Substitutions in a nanobody modelled against a GIY-YIG nuclease

A lone aspartate supplied the only acidic side chain of the site examined here, a surface of helices, strands and loops on a GIY-YIG nuclease family protein from Gammaproteobacteria. All structures were models, and every statement about binding is a prediction derived from them rather than a measurement.

Target sequence: MSDEWHLYVLHCADGRLYAGISTDPQRRLGEHAAGGQRAAKALRGKGPFAVVFTQLIGSRAEAQRAEYRFKQLTRPQKNKVIDQACFNWLDDA

Starting nanobody: DVQLVESGGGSVQAGGSLRLSCAASGKVQFVILYGWFRQAPGKEREGVAAGRSYRDKTYYADSVKGRFTVSLDNAENTVYLQMNSLKPEDTALYYCAATTESSPERLAPRSYQYWGQGTQVTVSS

Residues were numbered sequentially along each chain, without an antibody scheme. Substitutions always refer to the binder, and target residues are marked as such. Each candidate was made from, and compared with, the best design so far, called the reference. The first reference was the starting nanobody, which could not be placed reliably on the target.

Candidate 1 carried Q29Y/R52V/R55H/S103Y, spanning all three CDR loops at positions with no established contacts. The set was predicted to be deleterious and was dropped. Its placement also remained uncertain, leaving no structural explanation.

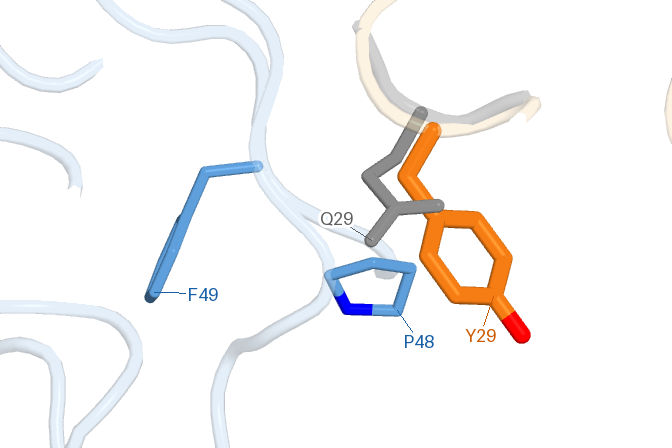
Q29Y near target P48 and F49, with the old binder laid onto the new pose; close-ups show old side chains in gray, new ones in orange and target residues in blue. The close-ups each come from a single predicted structure, whose polar contacts are dashed; some don't hold up in repeat predictions, and the text doesn't count them.

Candidate 2 combined Y54F/Y59T in CDR2 with T100Y/S102P in CDR3, again without known partners. The modelled interaction got weaker, and the reference stood. No dependable binding mode emerged to show why.

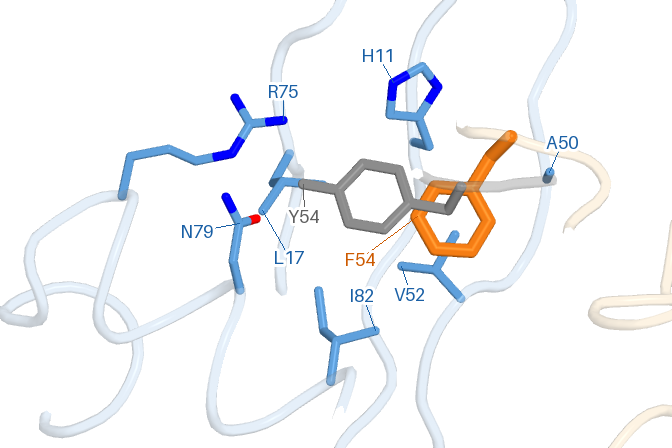
Y54F with target H11, L17, V52, R75, N79 and I82.

Candidate 3 made the single substitution R106L, replacing a CDR3 arginine whose contacts were undefined. It was predicted to strengthen binding and became the reference. The binder now had a defined position, with CDR1 along a target strand and CDR2 against a helix. L106 itself only grazed target D83 and A85, too little to explain the gain.

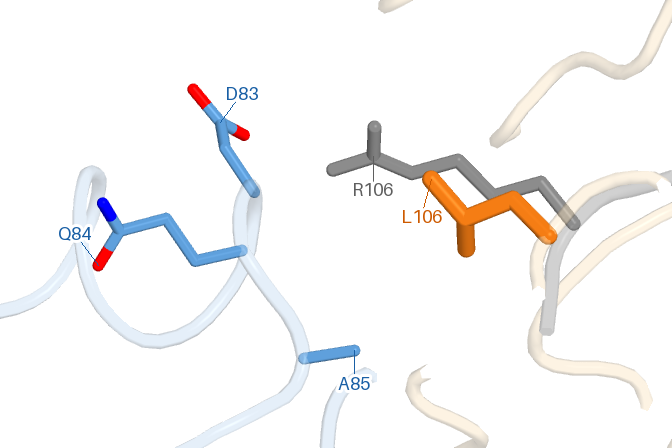
R106L with target D83, Q84 and A85.

Candidate 4 introduced I32V/R55K/Y59E. I32 had rested on the target strand from V51 to T54, R55 had touched target N79 and formed a salt bridge with target D83, and Y59 had hydrogen-bonded to that aspartate's backbone. The combination was computed to be strongly unfavorable and was discarded. The binder lost its defined position. Reduced packing by valine or repulsion between glutamate and target D83 may have contributed.

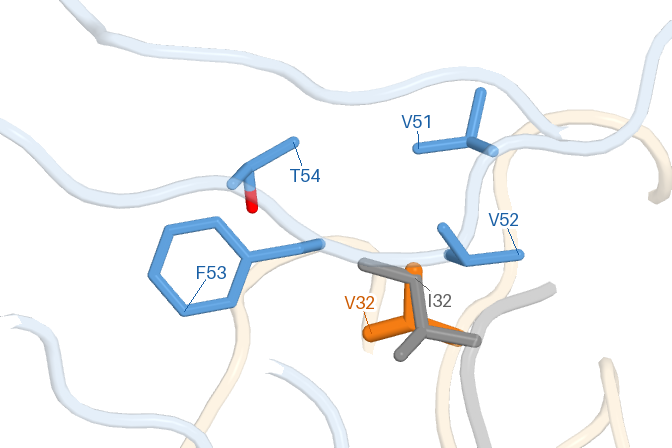
I32V with target V51, V52, F53 and T54.

Candidate 5 carried I32T/R52Y/L106H. I32 had covered the same strand, R52 had hydrogen-bonded to the backbone of target I82, and L106 had brushed target D83 and A85. Predicted binding weakened greatly, so the reference was retained. No reliable complex remained, possibly because polar threonine suited the hydrophobic strand poorly or tyrosine could not stand in for arginine.

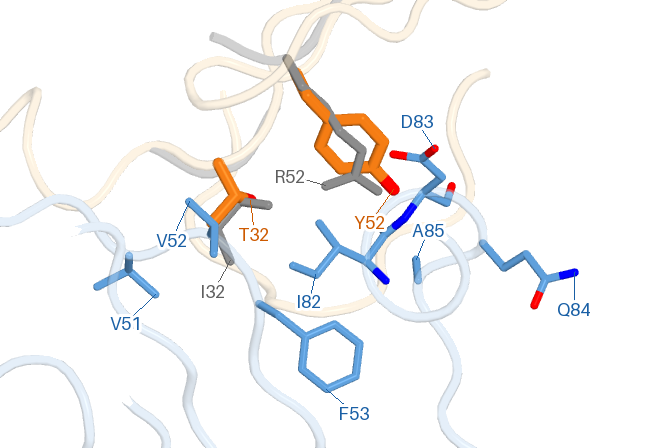
I32T and R52Y, overlaid on the reference pose, with target V51 to F53 and I82 to A85.

Candidate 6 tested F30L/Y54W/K57I. F30 had lain against target Q26 and L29, and K57 against target D83. Y54 had nestled among target H11, L17, V52, N79 and I82, with hydrogen bonds to target R75 and N79. The set was predicted to be highly deleterious and was rejected. Its placement was uncertain. Tryptophan, bulkier and lacking the hydroxyl, may have fitted the tyrosine's pocket poorly, although it was not tested alone.

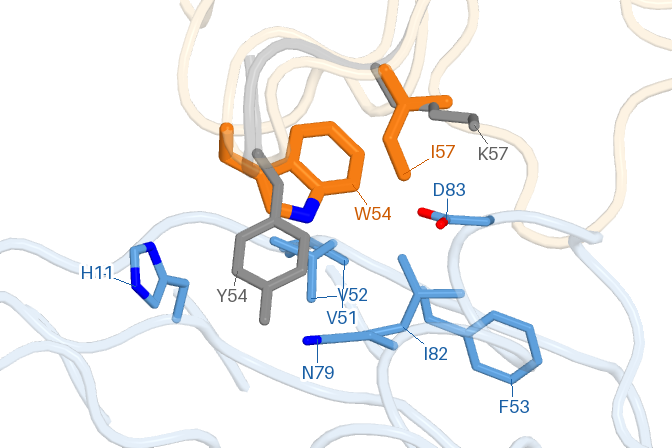
Y54W and K57I, overlaid on the reference pose, with target H11, V52, N79, I82 and D83.

Candidate 7 comprised F30H/V31W/R55N/T100N. F30 had contacted target Q26 and L29, and R55 target N79 and D83, while V31 had skimmed target V51 and T100 target Q26 and T54. The modelled interaction got much weaker, and nothing was kept. With the binding mode unresolved, the loss of positive charge beside target D83 was only one possible cause.

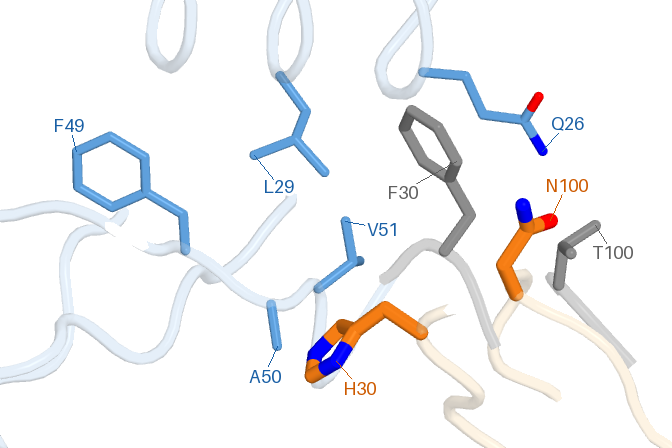
F30H and T100N, overlaid on the reference pose, with target Q26, L29 and F49 to V51.

Candidate 8 was R55N/E101K/L106D. R55 had paired with target D83, whereas E101 lay at the fringe of target T54 and L106 at that of target D83 and A85. This set was computed to be very unfavorable and was set aside. No clear complex formed in the model. Removing a cation and adding an anion near the aspartate plausibly worked against it.

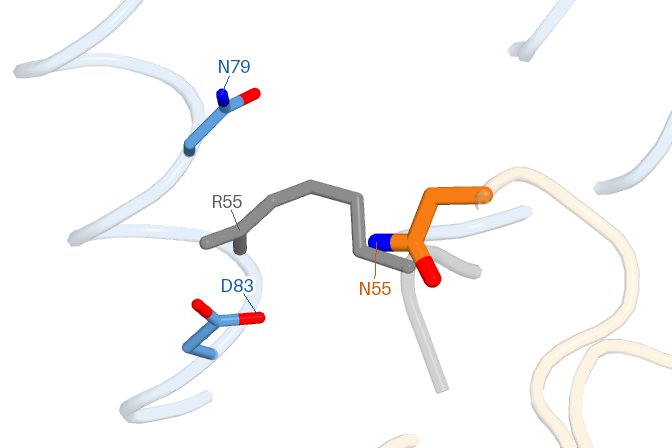
R55N with target N79 and D83.

Candidate 9 changed only R52T, at the arginine hydrogen-bonded to the backbone of target I82. The substitution was predicted to weaken binding severely and was not adopted. It sufficed to unsettle the whole pose, suggesting that a long, positively charged donor was needed to reach this end of the helix.

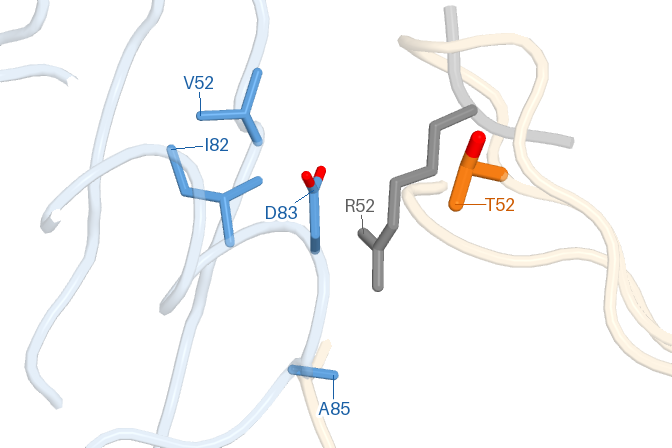
R52T with target V52, I82, D83 and A85.

Candidate 10 brought together Q29N/F30L/E101T/P104R. Q29 had shared a main-chain hydrogen bond with target V51, F30 had leaned on target Q26 and L29, E101 had grazed target T54, and P104 had no consistent partner. The set was predicted to be beneficial and became the reference. The first three positions kept their contacts, and R104 reached target A85 and C86. That contact or the added positive charge may have helped, but no substitution was isolated.

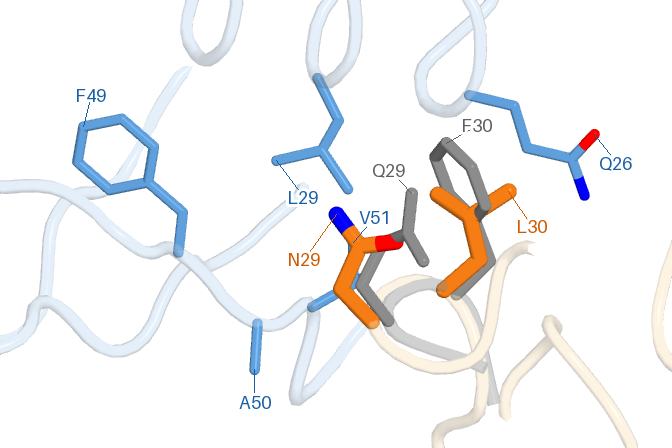
F30L and Q29N with target Q26, L29, F49, A50 and V51.

Candidate 11 made N29E, where asparagine had bonded to target V51 backbone to backbone. It was predicted to be neutral, and N29 stayed. Glutamate preserved that bond and also touched target L29. A bond made by the main chain probably explained why this side chain could vary.

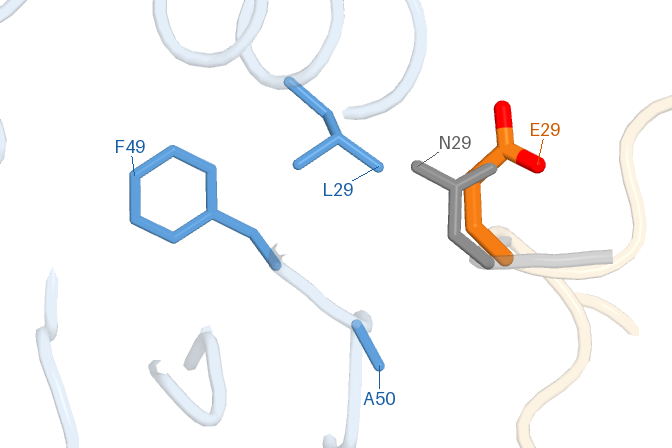
N29E with target L29, F49 and A50.

Candidate 12 applied L106R, restoring the original residue where leucine no longer made a persistent contact. The modelled interaction got stronger, and this became the reference. R106 hydrogen-bonded to the backbone of target D83, and both R52 and K57 gained salt bridges with its side chain, although R104 lost touch with target A85. The contrast with candidate 3 suggested that the value of arginine here depended on the substitutions made in between.

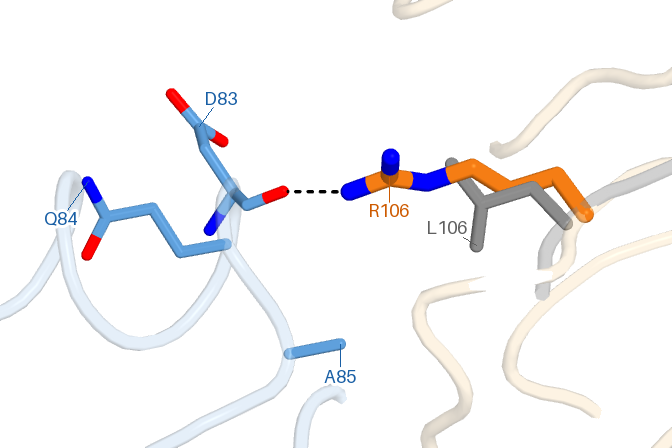
L106R with target D83, Q84 and A85.

Candidate 13 carried K27T/N29G/Y54W. K27 had lightly touched target Q26, N29 had hydrogen-bonded to the backbones of target F49 and V51, and Y54 had filled its pocket beside target N79. The combination was predicted to be strongly deleterious and was dropped. The pose became unreliable, as in the earlier candidate with W54, although a flexible glycine might also have loosened CDR1.

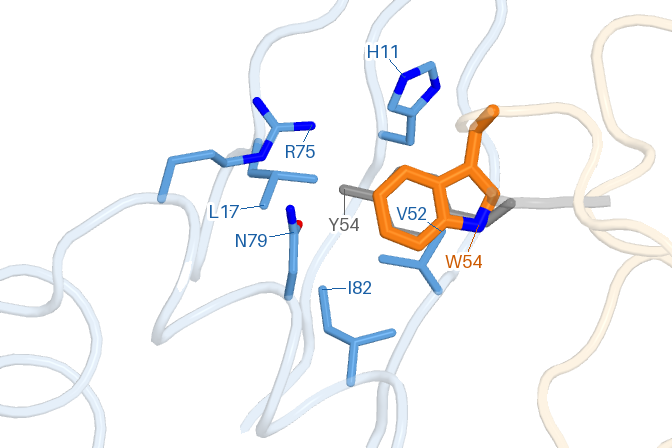
Y54W with target H11, L17, V52, R75, N79 and I82.

Candidate 14 made S53T, at a CDR2 serine without lasting target contact. Predicted binding was essentially unchanged, and the reference stood. Threonine likewise found no partner, consistent with its extra methyl mattering little.

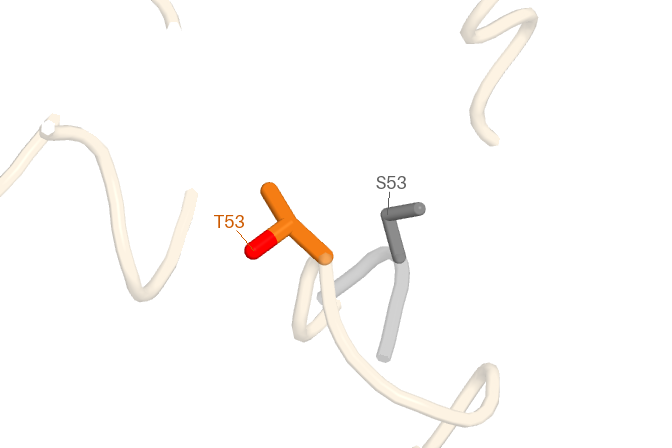
S53T, with no target residue close enough to be drawn.

Candidate 15 introduced L30T/R52V/Y54S/S102V. L30 had contacted target Q26 and L29, R52 target I82 and D83, and Y54 its pocket. S102 had sat against target F53 and A85 and hydrogen-bonded with target T54. The set was computed to be highly unfavorable and was discarded. The binder could no longer be placed with confidence, probably because several anchors were disturbed together.

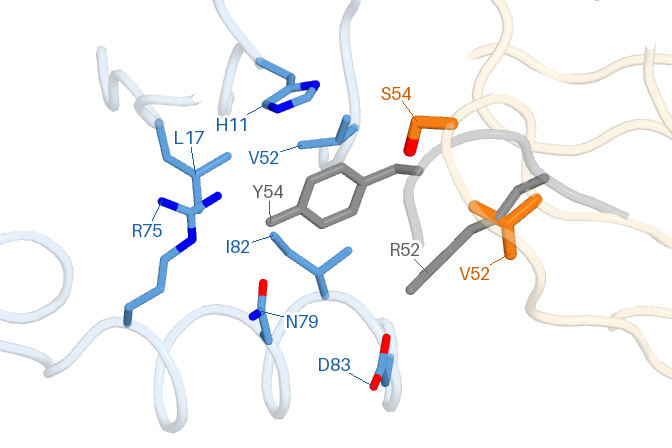
Y54S and R52V, overlaid on the reference pose, with target H11, L17, V52, N79, I82 and D83.

Candidate 16 tested L30R, replacing the leucine that lay on target Q26 and L29. It was predicted to weaken binding and was not kept. Arginine retained both contacts, and both it and T100 gained hydrogen bonds with target Q26. These additions did not explain the loss, though partly burying a charge may have been costly.

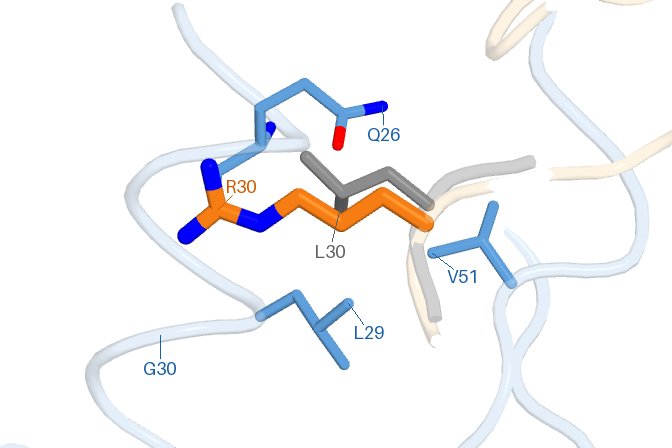
L30R with target Q26, L29, G30 and V51.

Candidate 17 combined N29F/L30Y/Y59H/T101H. N29 had bonded to the backbones of target F49 and V51, L30 had met target Q26 and L29, and Y59 and T101 had just reached target D83 and T54, respectively. The modelled interaction got far weaker, leaving the reference in place. F29 lay against target L29 and A33 without the former hydrogen bonds, and Y30 kept its packing and bonded to the backbones of target Q26 and G30. H59 lost contact, while H101 stayed marginal. The aromatic pair may have pulled CDR1 off the strand.

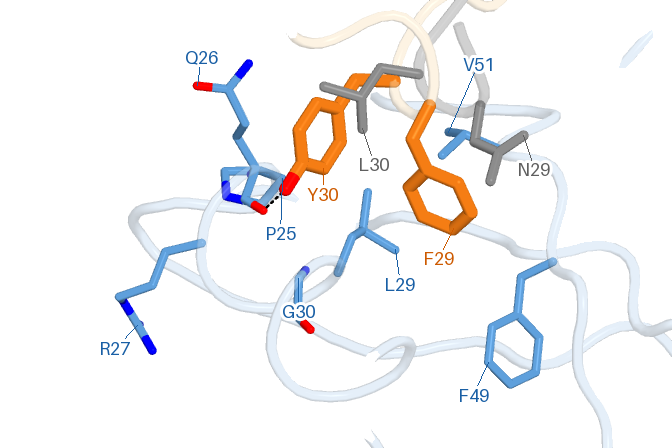
L30Y and N29F with target Q26, L29, G30, F49 and V51.

Candidate 18 carried L30A/L33I/S53T. L30 had rested on target Q26 and L29, while L33 and S53 had no regular partners. The set was predicted to be beneficial and became the reference. A30 touched only target Q26, against which T100 now also packed. I33 made no steady contact, and T53 grazed target V51. Since S53T alone had been predicted to be neutral, the gain probably involved the CDR1 substitutions, perhaps by letting the loops settle closer.

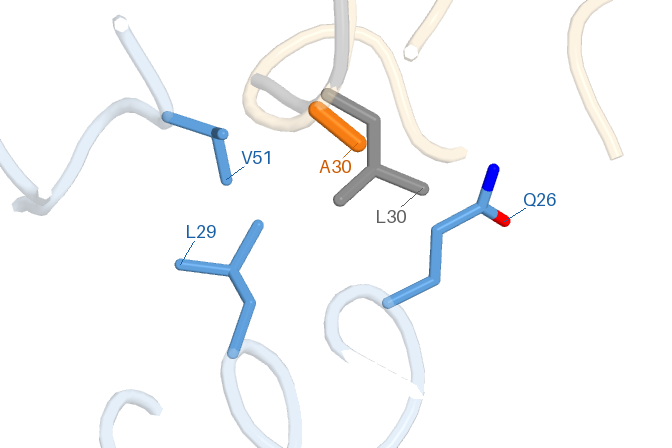
L30A with target Q26, L29 and V51.

Candidate 19 was A30S/R52H/S102R/R106M. A30 had touched target Q26, R52 had engaged target I82 and D83, S102 had fitted against target F53, T54 and A85, and R106 had bonded to the backbone of target D83. Predicted binding fell sharply, and the set was rejected. No dependable pose remained. Losing arginines near the aspartate and crowding the serine's position were both plausible causes.

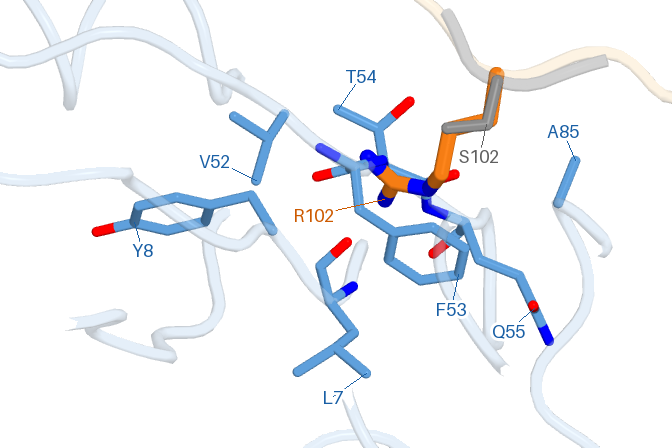
S102R, overlaid on the reference pose, with target V52, F53, T54, Q55 and A85.

The best design overall was candidate 18, which differed from the start by Q29N/F30A/L33I/S53T/E101T/P104R. It had a confidently modelled interface and was predicted to bind far more strongly than the starting nanobody.

Final sequence: DVQLVESGGGSVQAGGSLRLSCAASGKVNAVIIYGWFRQAPGKEREGVAAGRTYRDKTYYADSVKGRFTVSLDNAENTVYLQMNSLKPEDTALYYCAATTTSSRERLAPRSYQYWGQGTQVTVSS

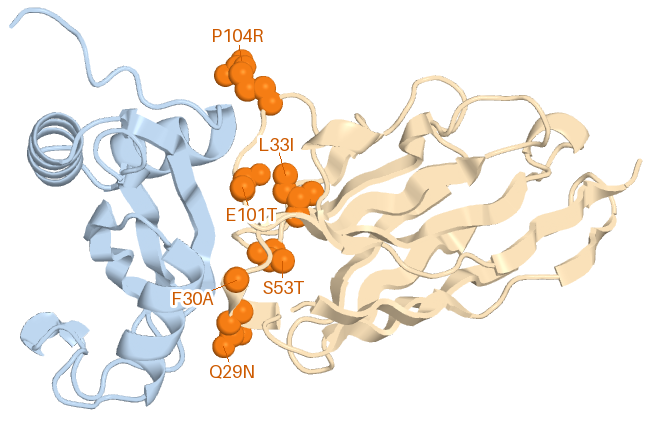
The final complex, with the target in pale blue, the binder in pale orange and side chains differing from the start as orange spheres.

Overall, the predictions favored long, positively charged binder side chains around target D83. R52, the anchor best supported by a single substitution, paired with it and bonded to the backbone of target I82. K57 added a salt bridge, R106 a hydrogen bond to the aspartate's backbone, and R55 packing on target N79. Binder Y54 offered a ring for the pocket lined by target H11, L17, V52 and I82, together with hydrogen bonds to target R75 and N79.

Along the target strand, the models favored hydrophobic I32 over target V51 to F53, a small polar S102 at target T54, and a main-chain bond from binder position 29 to target V51, which asparagine, glutamine and glutamate all allowed. Binder A30 and T100 met target Q26. The predictions argued against shortening R52 or placing arginine at binder position 30. Less certainly, because these came only in combinations, they also disfavored replacing binder Y54, I32 or S102, introducing an aromatic pair at binder positions 29 and 30, and adding acidic side chains near target D83.